Side-chain changes in a minibinder against a DUF4304 domain-containing protein

The starting design was a 75-residue minibinder that set two helices and their adjoining loops against a DUF4304 domain-containing protein from Bacteroidota. All structures and binding effects described here were computed, and none was measured in a laboratory.

Target sequence: MAEKHGFTRAFGGWFKESLECLAVLDLQKSNYGNYFELNIKIYVQGAFGNSYKKTKELVKKDIGNIFTRQPNEYSYLLNLDQKTEDIKRITGIDLFFRDYLTPRLDKLLTKVGIIELESKKHLYLLPAVKEQIYLLLGK

Starting binder sequence: MPLLTKSQARFAAEYIKRAAGKAQTAADFTPEELEPFIEHLRRNFDDFGDDESDEPLTPDEQELARKYNAYVRRR

Predicted starting complex, target first:
């Protein structure tokens, strides 16, 4: 599913990249039940002097400069105890990518898009991360 | 607003370290900056504060908890 939306599978996760950022998707099994959480990690090239490439650590160990999960309204798609028909689950996942994840990542893969999302309160940034993004933008 | 537990302070400090390295510490936050950060952690992570470690908190973890909890109590 992720591959048809422009992701590359590697190291047990999915990668999407631009010149400015590297996005990683990671499915993490919950300790609370039979469901998964989708970890959405963004690495900003140049932040804190770092250069990021597709590695196992970015999927398994690191959390990115920006780390979020899917909105609650989409969590039912990742719940294996929920009695959702397979075709409805597959269709819902495709709509999740089309309607939420791809548009959001198109913004998150650029420094300007990240700042835009933060200004609208759609994204939290650590103060130091925000400063680094502005520094890299030359402002 | 709930107070931070030891485990939650540890989680928050680890998040800062992994996301920003040495560029961000608990001392660098104002209490007002901590509020949206802790809200972000509570909203996005069901496992926020599930750490079972018996290790004592580091000074940075302690300061994060102290600063946030003082802010919450003061409102």
């Amino acid at each position: 599913m992720a591959e048809k939306h422009g992701f590359t599978r590697a190291f047990g996760g999915w990668f999407k990249e631009s010149l400015e950022c590297l996005a990683v998707l990671d499915l993490q099994k919950s300790n609370y039940g039979n469901y998964f959480e989708l970890n959405i990690k963004i690495y900003v090239q140049g932040a804190f002097g770092n250069s990021y490439k597709k590695t196992k650590e970015l999927v398994k160990k690191d959390i990115g400069n920006i780390f979020t999960r899917q909105p609650n309204e989409y969590s039912y798609l990742l719940n294996l105890d929920q009695k959702t028909e397979d075709i409805k689950r597959i269709t819902g996942i495709d709509l999740f990518f089309r309607d939420y994840l791809t548009p959001r990542l198109d913004k998150l893969l650029t420094k300007v898009g990240i700042i835009e999302l933060e200004s609208k309160k759609h994204l939290y940034l650590l103060p130091a991360v925000k400063e680094q993004i502005y520094l890299l933008l030359g402002k | 607003m709930p107070l931070l537990t030891k485990s939650q302070a540890r989680f928050a400090a680890e998040y800062i370290k992994r996301a920003a390295g040495k560029a961000q510490t608990a001392a660098d936050f104002t209490p007002e900056e901590l509020e949206p950060f802790i809200e972000h952690l509570r909203r996005n992570f069901d496992d926020f504060g599930d750490d079972e470690s018996d290790e004592p908190l580091t000074p940075d973890e302690q300061e994060l908890a102290r600063k946030y909890n003082a802010y919450v109590r003061r409102r």

The binder's first helix lay along target Lys61 to Phe67 and also reached target Phe48 and Leu126. Its second helix covered target Tyr124, with the loop between the helices beside target Pro127. A later, acidic loop faced target Tyr32, Glu37 and Arg69. Each step altered the current lead, initially this design. Below, residues belong to the binder unless marked as the target's.

The first step, P36W, left predicted binding about the same, and the starting design stayed. Tryptophan in the second helix rested against target Tyr124, as proline had. New contacts elsewhere with target Leu126 and Pro127 brought no evident benefit.

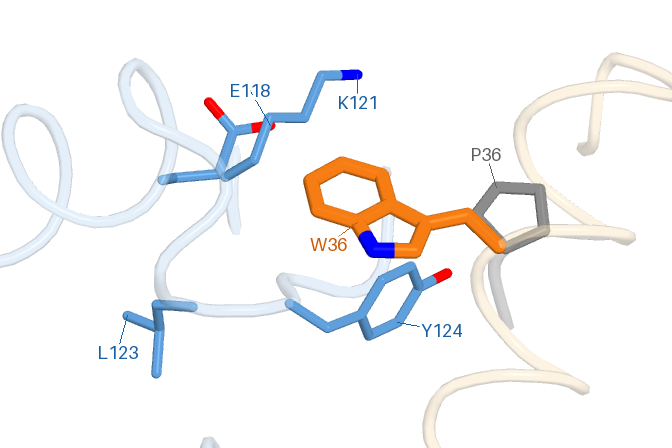
P36W near target Leu123 and Tyr124, with the old side chain gray, the new one orange and target residues blue. Each close-up shows one of several predicted models, with close polar atoms joined by dashes; the text follows the consensus of the predictions, so the two can differ.

With Y15I and F45T, the design was predicted to bind far worse and could not be placed reliably. Tyr15 had touched target Ile63, Phe67 and Leu126 and hydrogen-bonded to the Phe67 backbone, while Phe45 had met target Phe67 and Arg69. Smaller, branched side chains probably could not replace these rings.

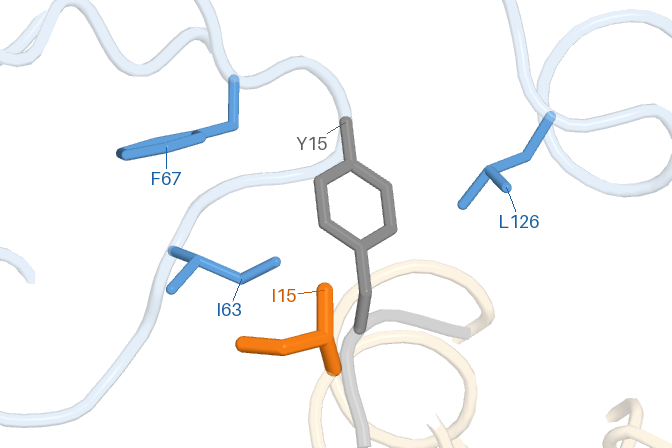
Y15I beside target Ile63, Phe67 and Leu126.

A19F with A23L gave a poorer predicted binder, with an uncertain position on the target. Ala19 had made a backbone hydrogen bond to target Asn65, and Ala23 had touched target Phe48. Either larger side chain may have crowded this close approach.

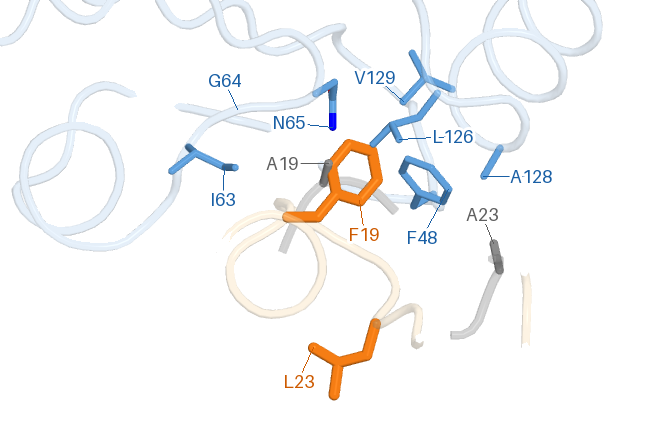
A19F and A23L with target Phe48, Ile63 and Asn65.

After A20V and F37T, the modelled interface deteriorated and no dependable arrangement emerged. Ala20 had adjoined target Phe48, and Phe37 had covered target Tyr124 and Leu126. Both replacements branch at the beta carbon, which helices tend to disfavor, but their effects were not separated.

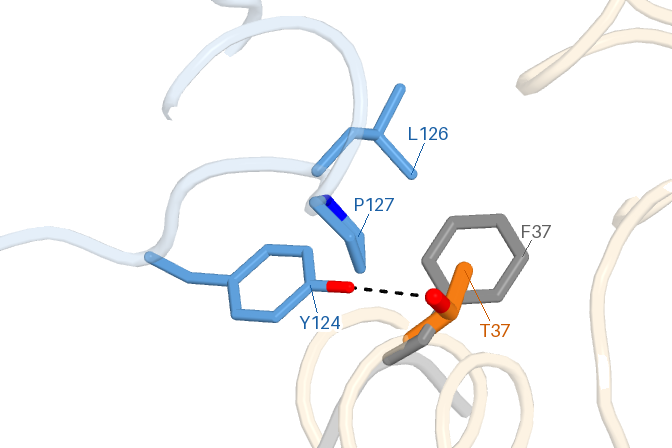
F37T near target Tyr124, Leu126 and Pro127.

A19M alone was predicted to bind worse. Methionine spread across target Ile63 to Phe67 and reached target Leu126, but the backbone hydrogen bond to target Asn65 disappeared. As with phenylalanine earlier, extra bulk may have kept the helix from settling closely.

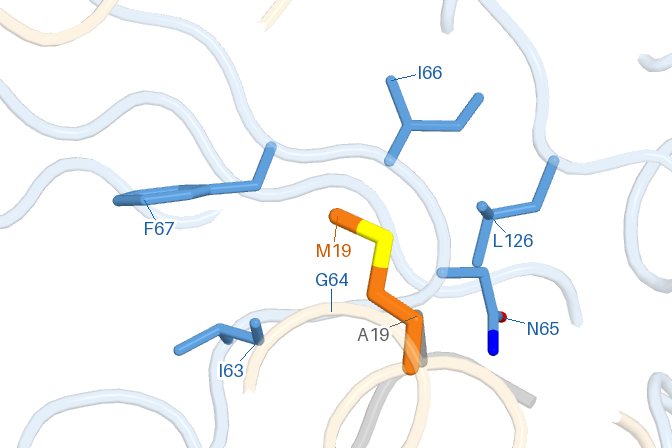
A19M alongside target Ile63 to Phe67 and Leu126.

With F29M, the modelled interface improved, and this design became the current lead. Phenylalanine in the loop between the helices had touched only target Pro127, whereas methionine also reached target Leu126. A flexible nonpolar chain plausibly followed this surface better than a rigid ring.

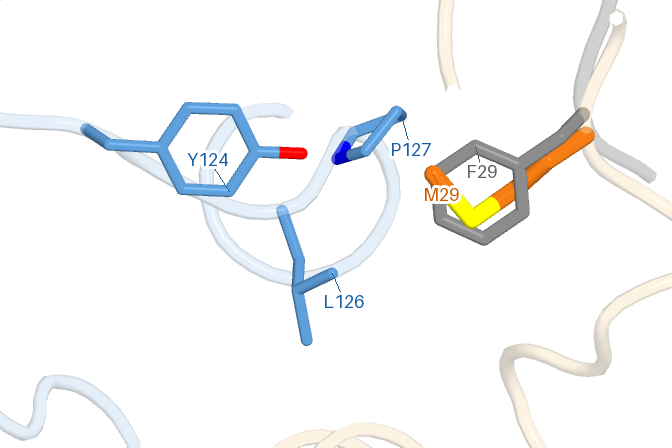
F29M beside target Tyr124, Leu126 and Pro127.

Combining F37Y and D46E produced a much poorer predicted binder that lacked a trustworthy placement. Tyrosine added a hydroxyl to the ring that had lain against target Tyr124 and Leu126, and glutamate preserved the negative charge that had sat near target Glu37. Either could have been responsible.

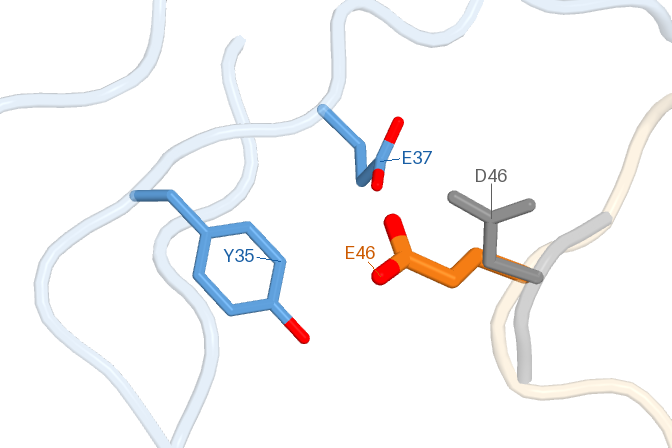
D46E near target Tyr35 and Glu37.

D46P and D50E together were predicted to bind worse. Proline removed the like charge near target Glu37 but only grazed that residue and target Arg69, while Glu50 touched target Tyr32 as Asp50 had. Any electrostatic relief may have been outweighed by proline's constraint on the loop.

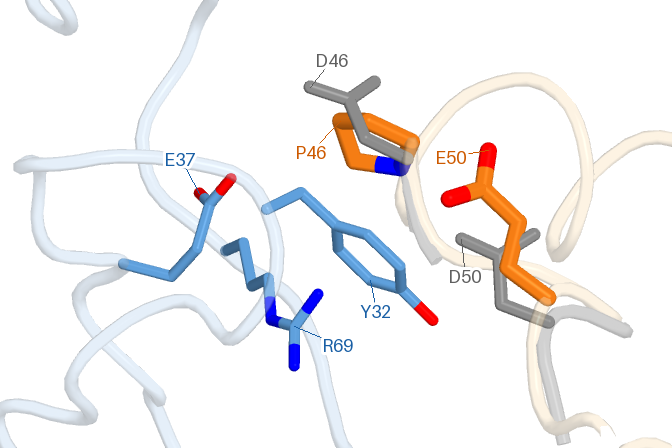
D46P and D50E with target Tyr32, Glu37 and Arg69.

Under Y15H and N44G, the modelled interface deteriorated sharply. Histidine still met target Ile63 and Phe67, but lost target Leu126 and the hydrogen bond to the target backbone. Position 44 made little contact before or after, although glycine can loosen a helix. Phe45 also left target Phe67 and Arg69, and gains elsewhere, including a salt bridge from Arg43 to target Glu37, did not compensate.

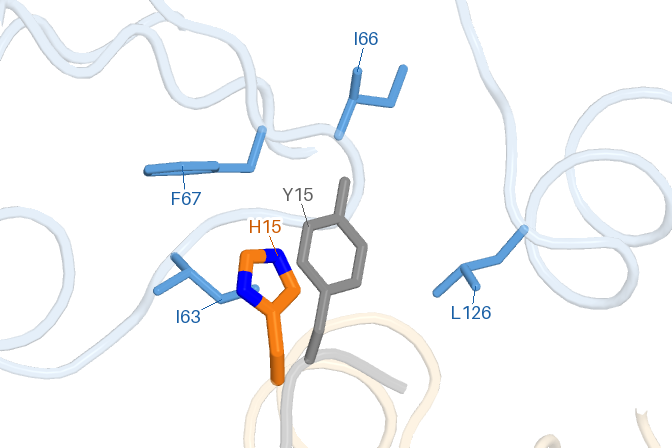
Y15H beside target Ile63, Phe67 and Leu126.

The Y15M and E33I variant was predicted to bind far worse, and its placement was unresolved. Methionine lacks both the ring and the hydroxyl of Tyr15, a likely cost, though replacing Glu33 beside target Pro127 may also have contributed.

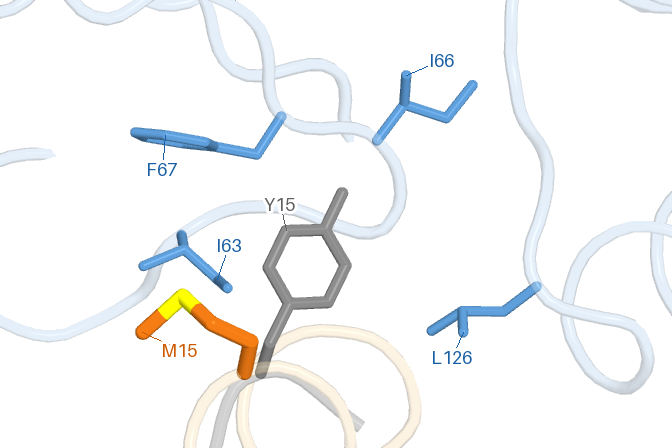
Y15M with target Ile63, Phe67 and Leu126.

D46S with D51E yielded a better predicted binder, which took over as the current lead. Serine hydrogen-bonded to target Glu37, apparently turning a repulsion into an attraction in a way that neither glutamate nor proline could. Glu51 gained a backbone hydrogen bond to target Tyr32, where Asp51 had made no steady contact, so either change may have helped.

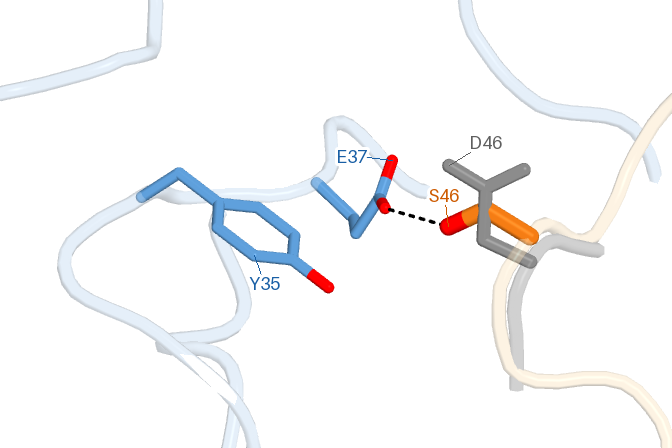
D46S near target Tyr35 and Glu37.

F45Y by itself was predicted to bind much worse. Tyrosine kept contact with target Phe67 and Arg69, lost target Thr68 and formed a hydrogen bond to the target Phe67 backbone. His40 lost its own bond to that backbone, and Pro36 left target Tyr124. The added hydroxyl may have competed with His40 and shifted the second helix.

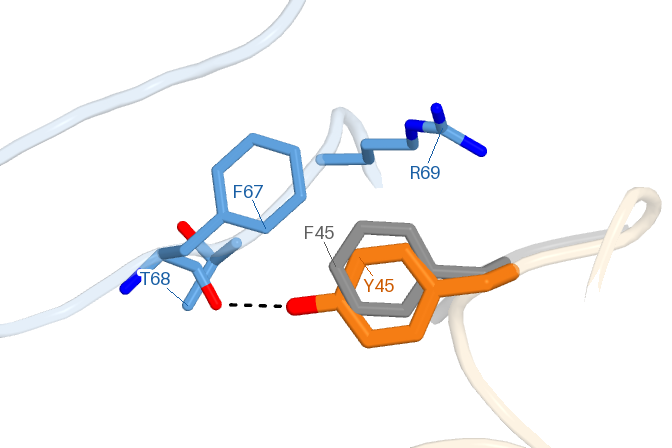
F45Y against target Phe67, Thr68 and Arg69.

When Y15W was paired with F45H, the modelled interface deteriorated greatly. Tryptophan retained target Ile63 and Leu126 but neither touched target Phe67 nor bonded to its backbone. His45 kept only target Phe67, and Glu51 lost its bond to target Tyr32. Aromatic character alone seemed insufficient for at least one of these positions.

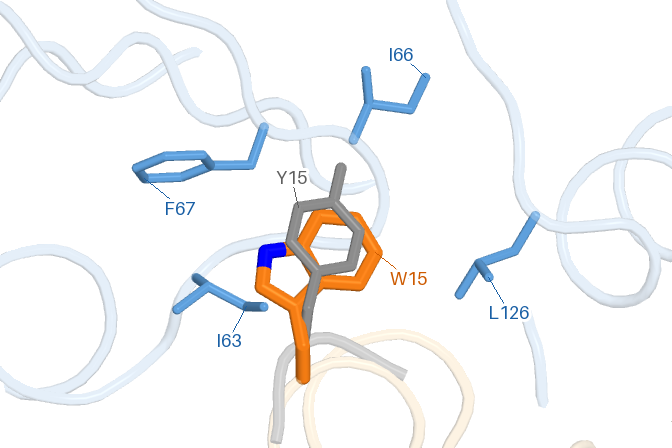
Y15W near target Ile63, Phe67 and Leu126.

A20I and H40R made a far poorer predicted binder, for which no reliable complex was obtained. Isoleucine added bulk beside target Phe48, and a long, charged arginine replaced the histidine bonded to the target Phe67 backbone. Either may have disturbed a close fit.

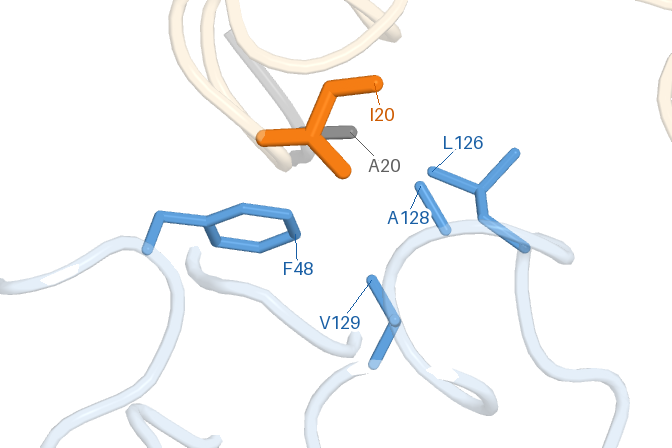
A20I with target Phe48, Leu126 and Ala128.

With Q24H and E33S, the design was predicted to bind worse. Gln24 had touched target Pro127 and hydrogen-bonded to the target Ala128 backbone. Histidine gave up both interactions, lying against target Phe48 and Ala128, while Ala23 lost target Phe48. The short Ser33 only brushed target Tyr124 and Pro127, so both changes may have loosened this edge.

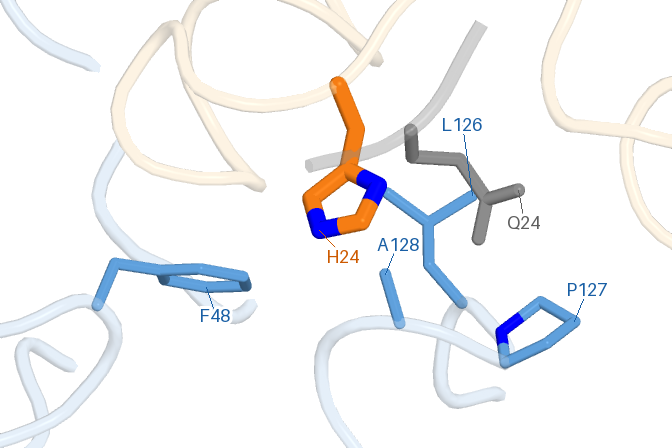
Q24H beside target Phe48, Pro127 and Ala128.

Following F37L and D50R, the modelled interface improved, and both changes passed into the current lead. Leucine kept target Tyr124 but not Leu126, and arginine stayed against target Tyr32 without the backbone hydrogen bond that Asp50 had made. His40 gained contact with target Thr68. These contacts do not readily explain the result.

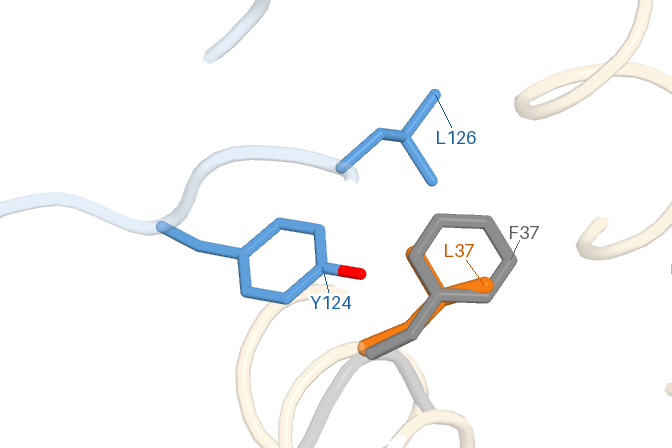
F37L near target Tyr124 and Leu126.

R18H with F45Y was predicted to bind far worse. His18 still touched target Ile63 but lost arginine's hydrogen bond to the target Lys61 backbone. Tyr45 again bonded to the target Phe67 backbone as His40 let go, and Tyr15 and Ala20 lost target Ile63 and Phe48, respectively. Since F45Y alone had been costly, the share due to R18H was unclear.

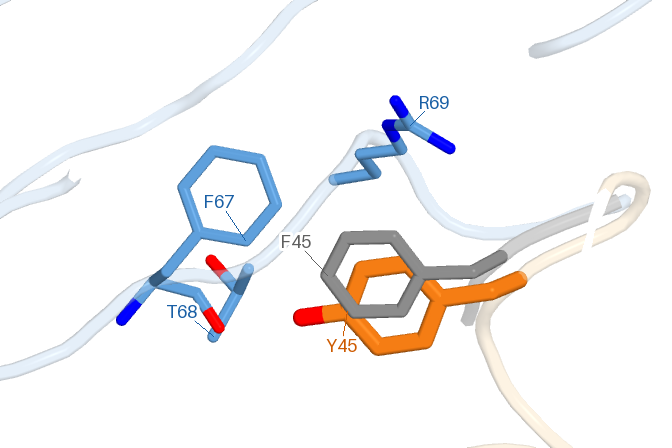
F45Y alongside target Phe67, Thr68 and Arg69.

L37V and H40E gave a much poorer predicted binder. Valine still met target Tyr124, but glutamate only skimmed target Thr68 and Tyr124 and lost the bond to the target Phe67 backbone. Unlike histidine, a charged glutamate cannot donate a hydrogen bond, which may account for that loss. Tyr15 also left target Leu126, and Gln24 left target Pro127.

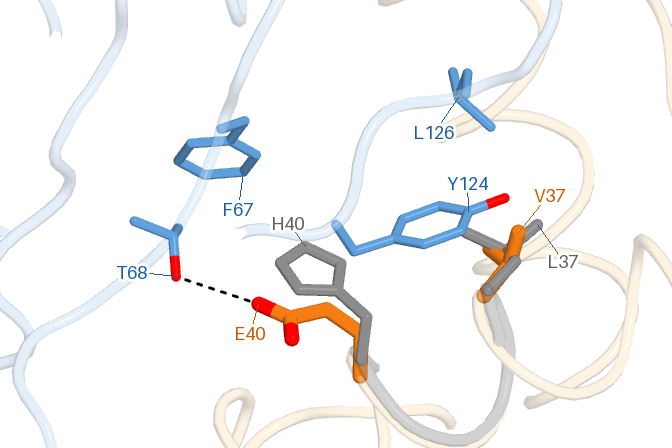
H40E and L37V with target Phe67, Thr68, Tyr124 and Leu126.

The best design overall carried F29M, F37L, D46S, D50R and D51E. It was predicted to bind far better than the starting design, and its interface was modelled with confidence.

Final binder sequence: MPLLTKSQARFAAEYIKRAAGKAQTAADMTPEELEPLIEHLRRNFSDFGREESDEPLTPDEQELARKYNAYVRRR

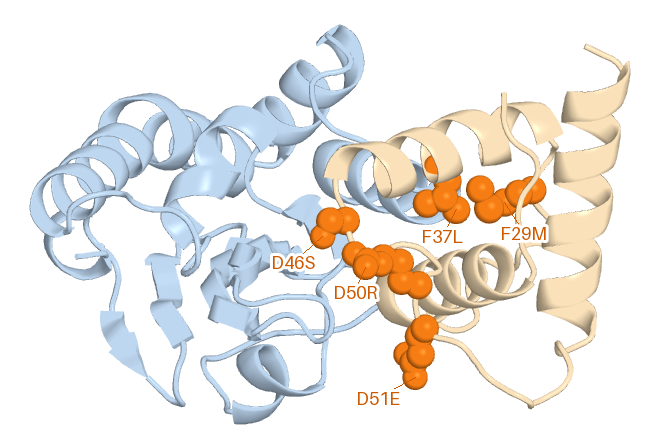
The final complex, with the target pale blue, the binder pale orange and side chains that differ from the start as orange spheres.

The predictions favor a binder centered on target Phe67, with Tyr15 and His40 hydrogen-bonding to its backbone and an unhydroxylated Phe45 against its surroundings. Every design replacing one of these fared much worse, although only F45Y was tested alone. Around this center, they favor small residues at positions 19, 20 and 23, by target Asn65 and Phe48, and retaining Arg18 and Gln24, which reach the target backbone at Lys61 and Ala128.

Flexible, nonpolar methionine is favored at position 29, against target Leu126 and Pro127. Evidence from paired changes also supports leucine at 37 beside target Tyr124, a small hydrogen-bond donor at 46 facing target Glu37, and Arg50 and Glu51 by target Tyr32. Asp47, which forms a salt bridge with target Arg69, was never varied. The predictions argue against added bulk at position 19, a hydroxyl on the ring at 45 and, more tentatively, negative charge beside target Glu37. New contacts did not improve predicted binding when they came at the expense of the hydrogen bonds to target Asn65 or the Phe67 backbone.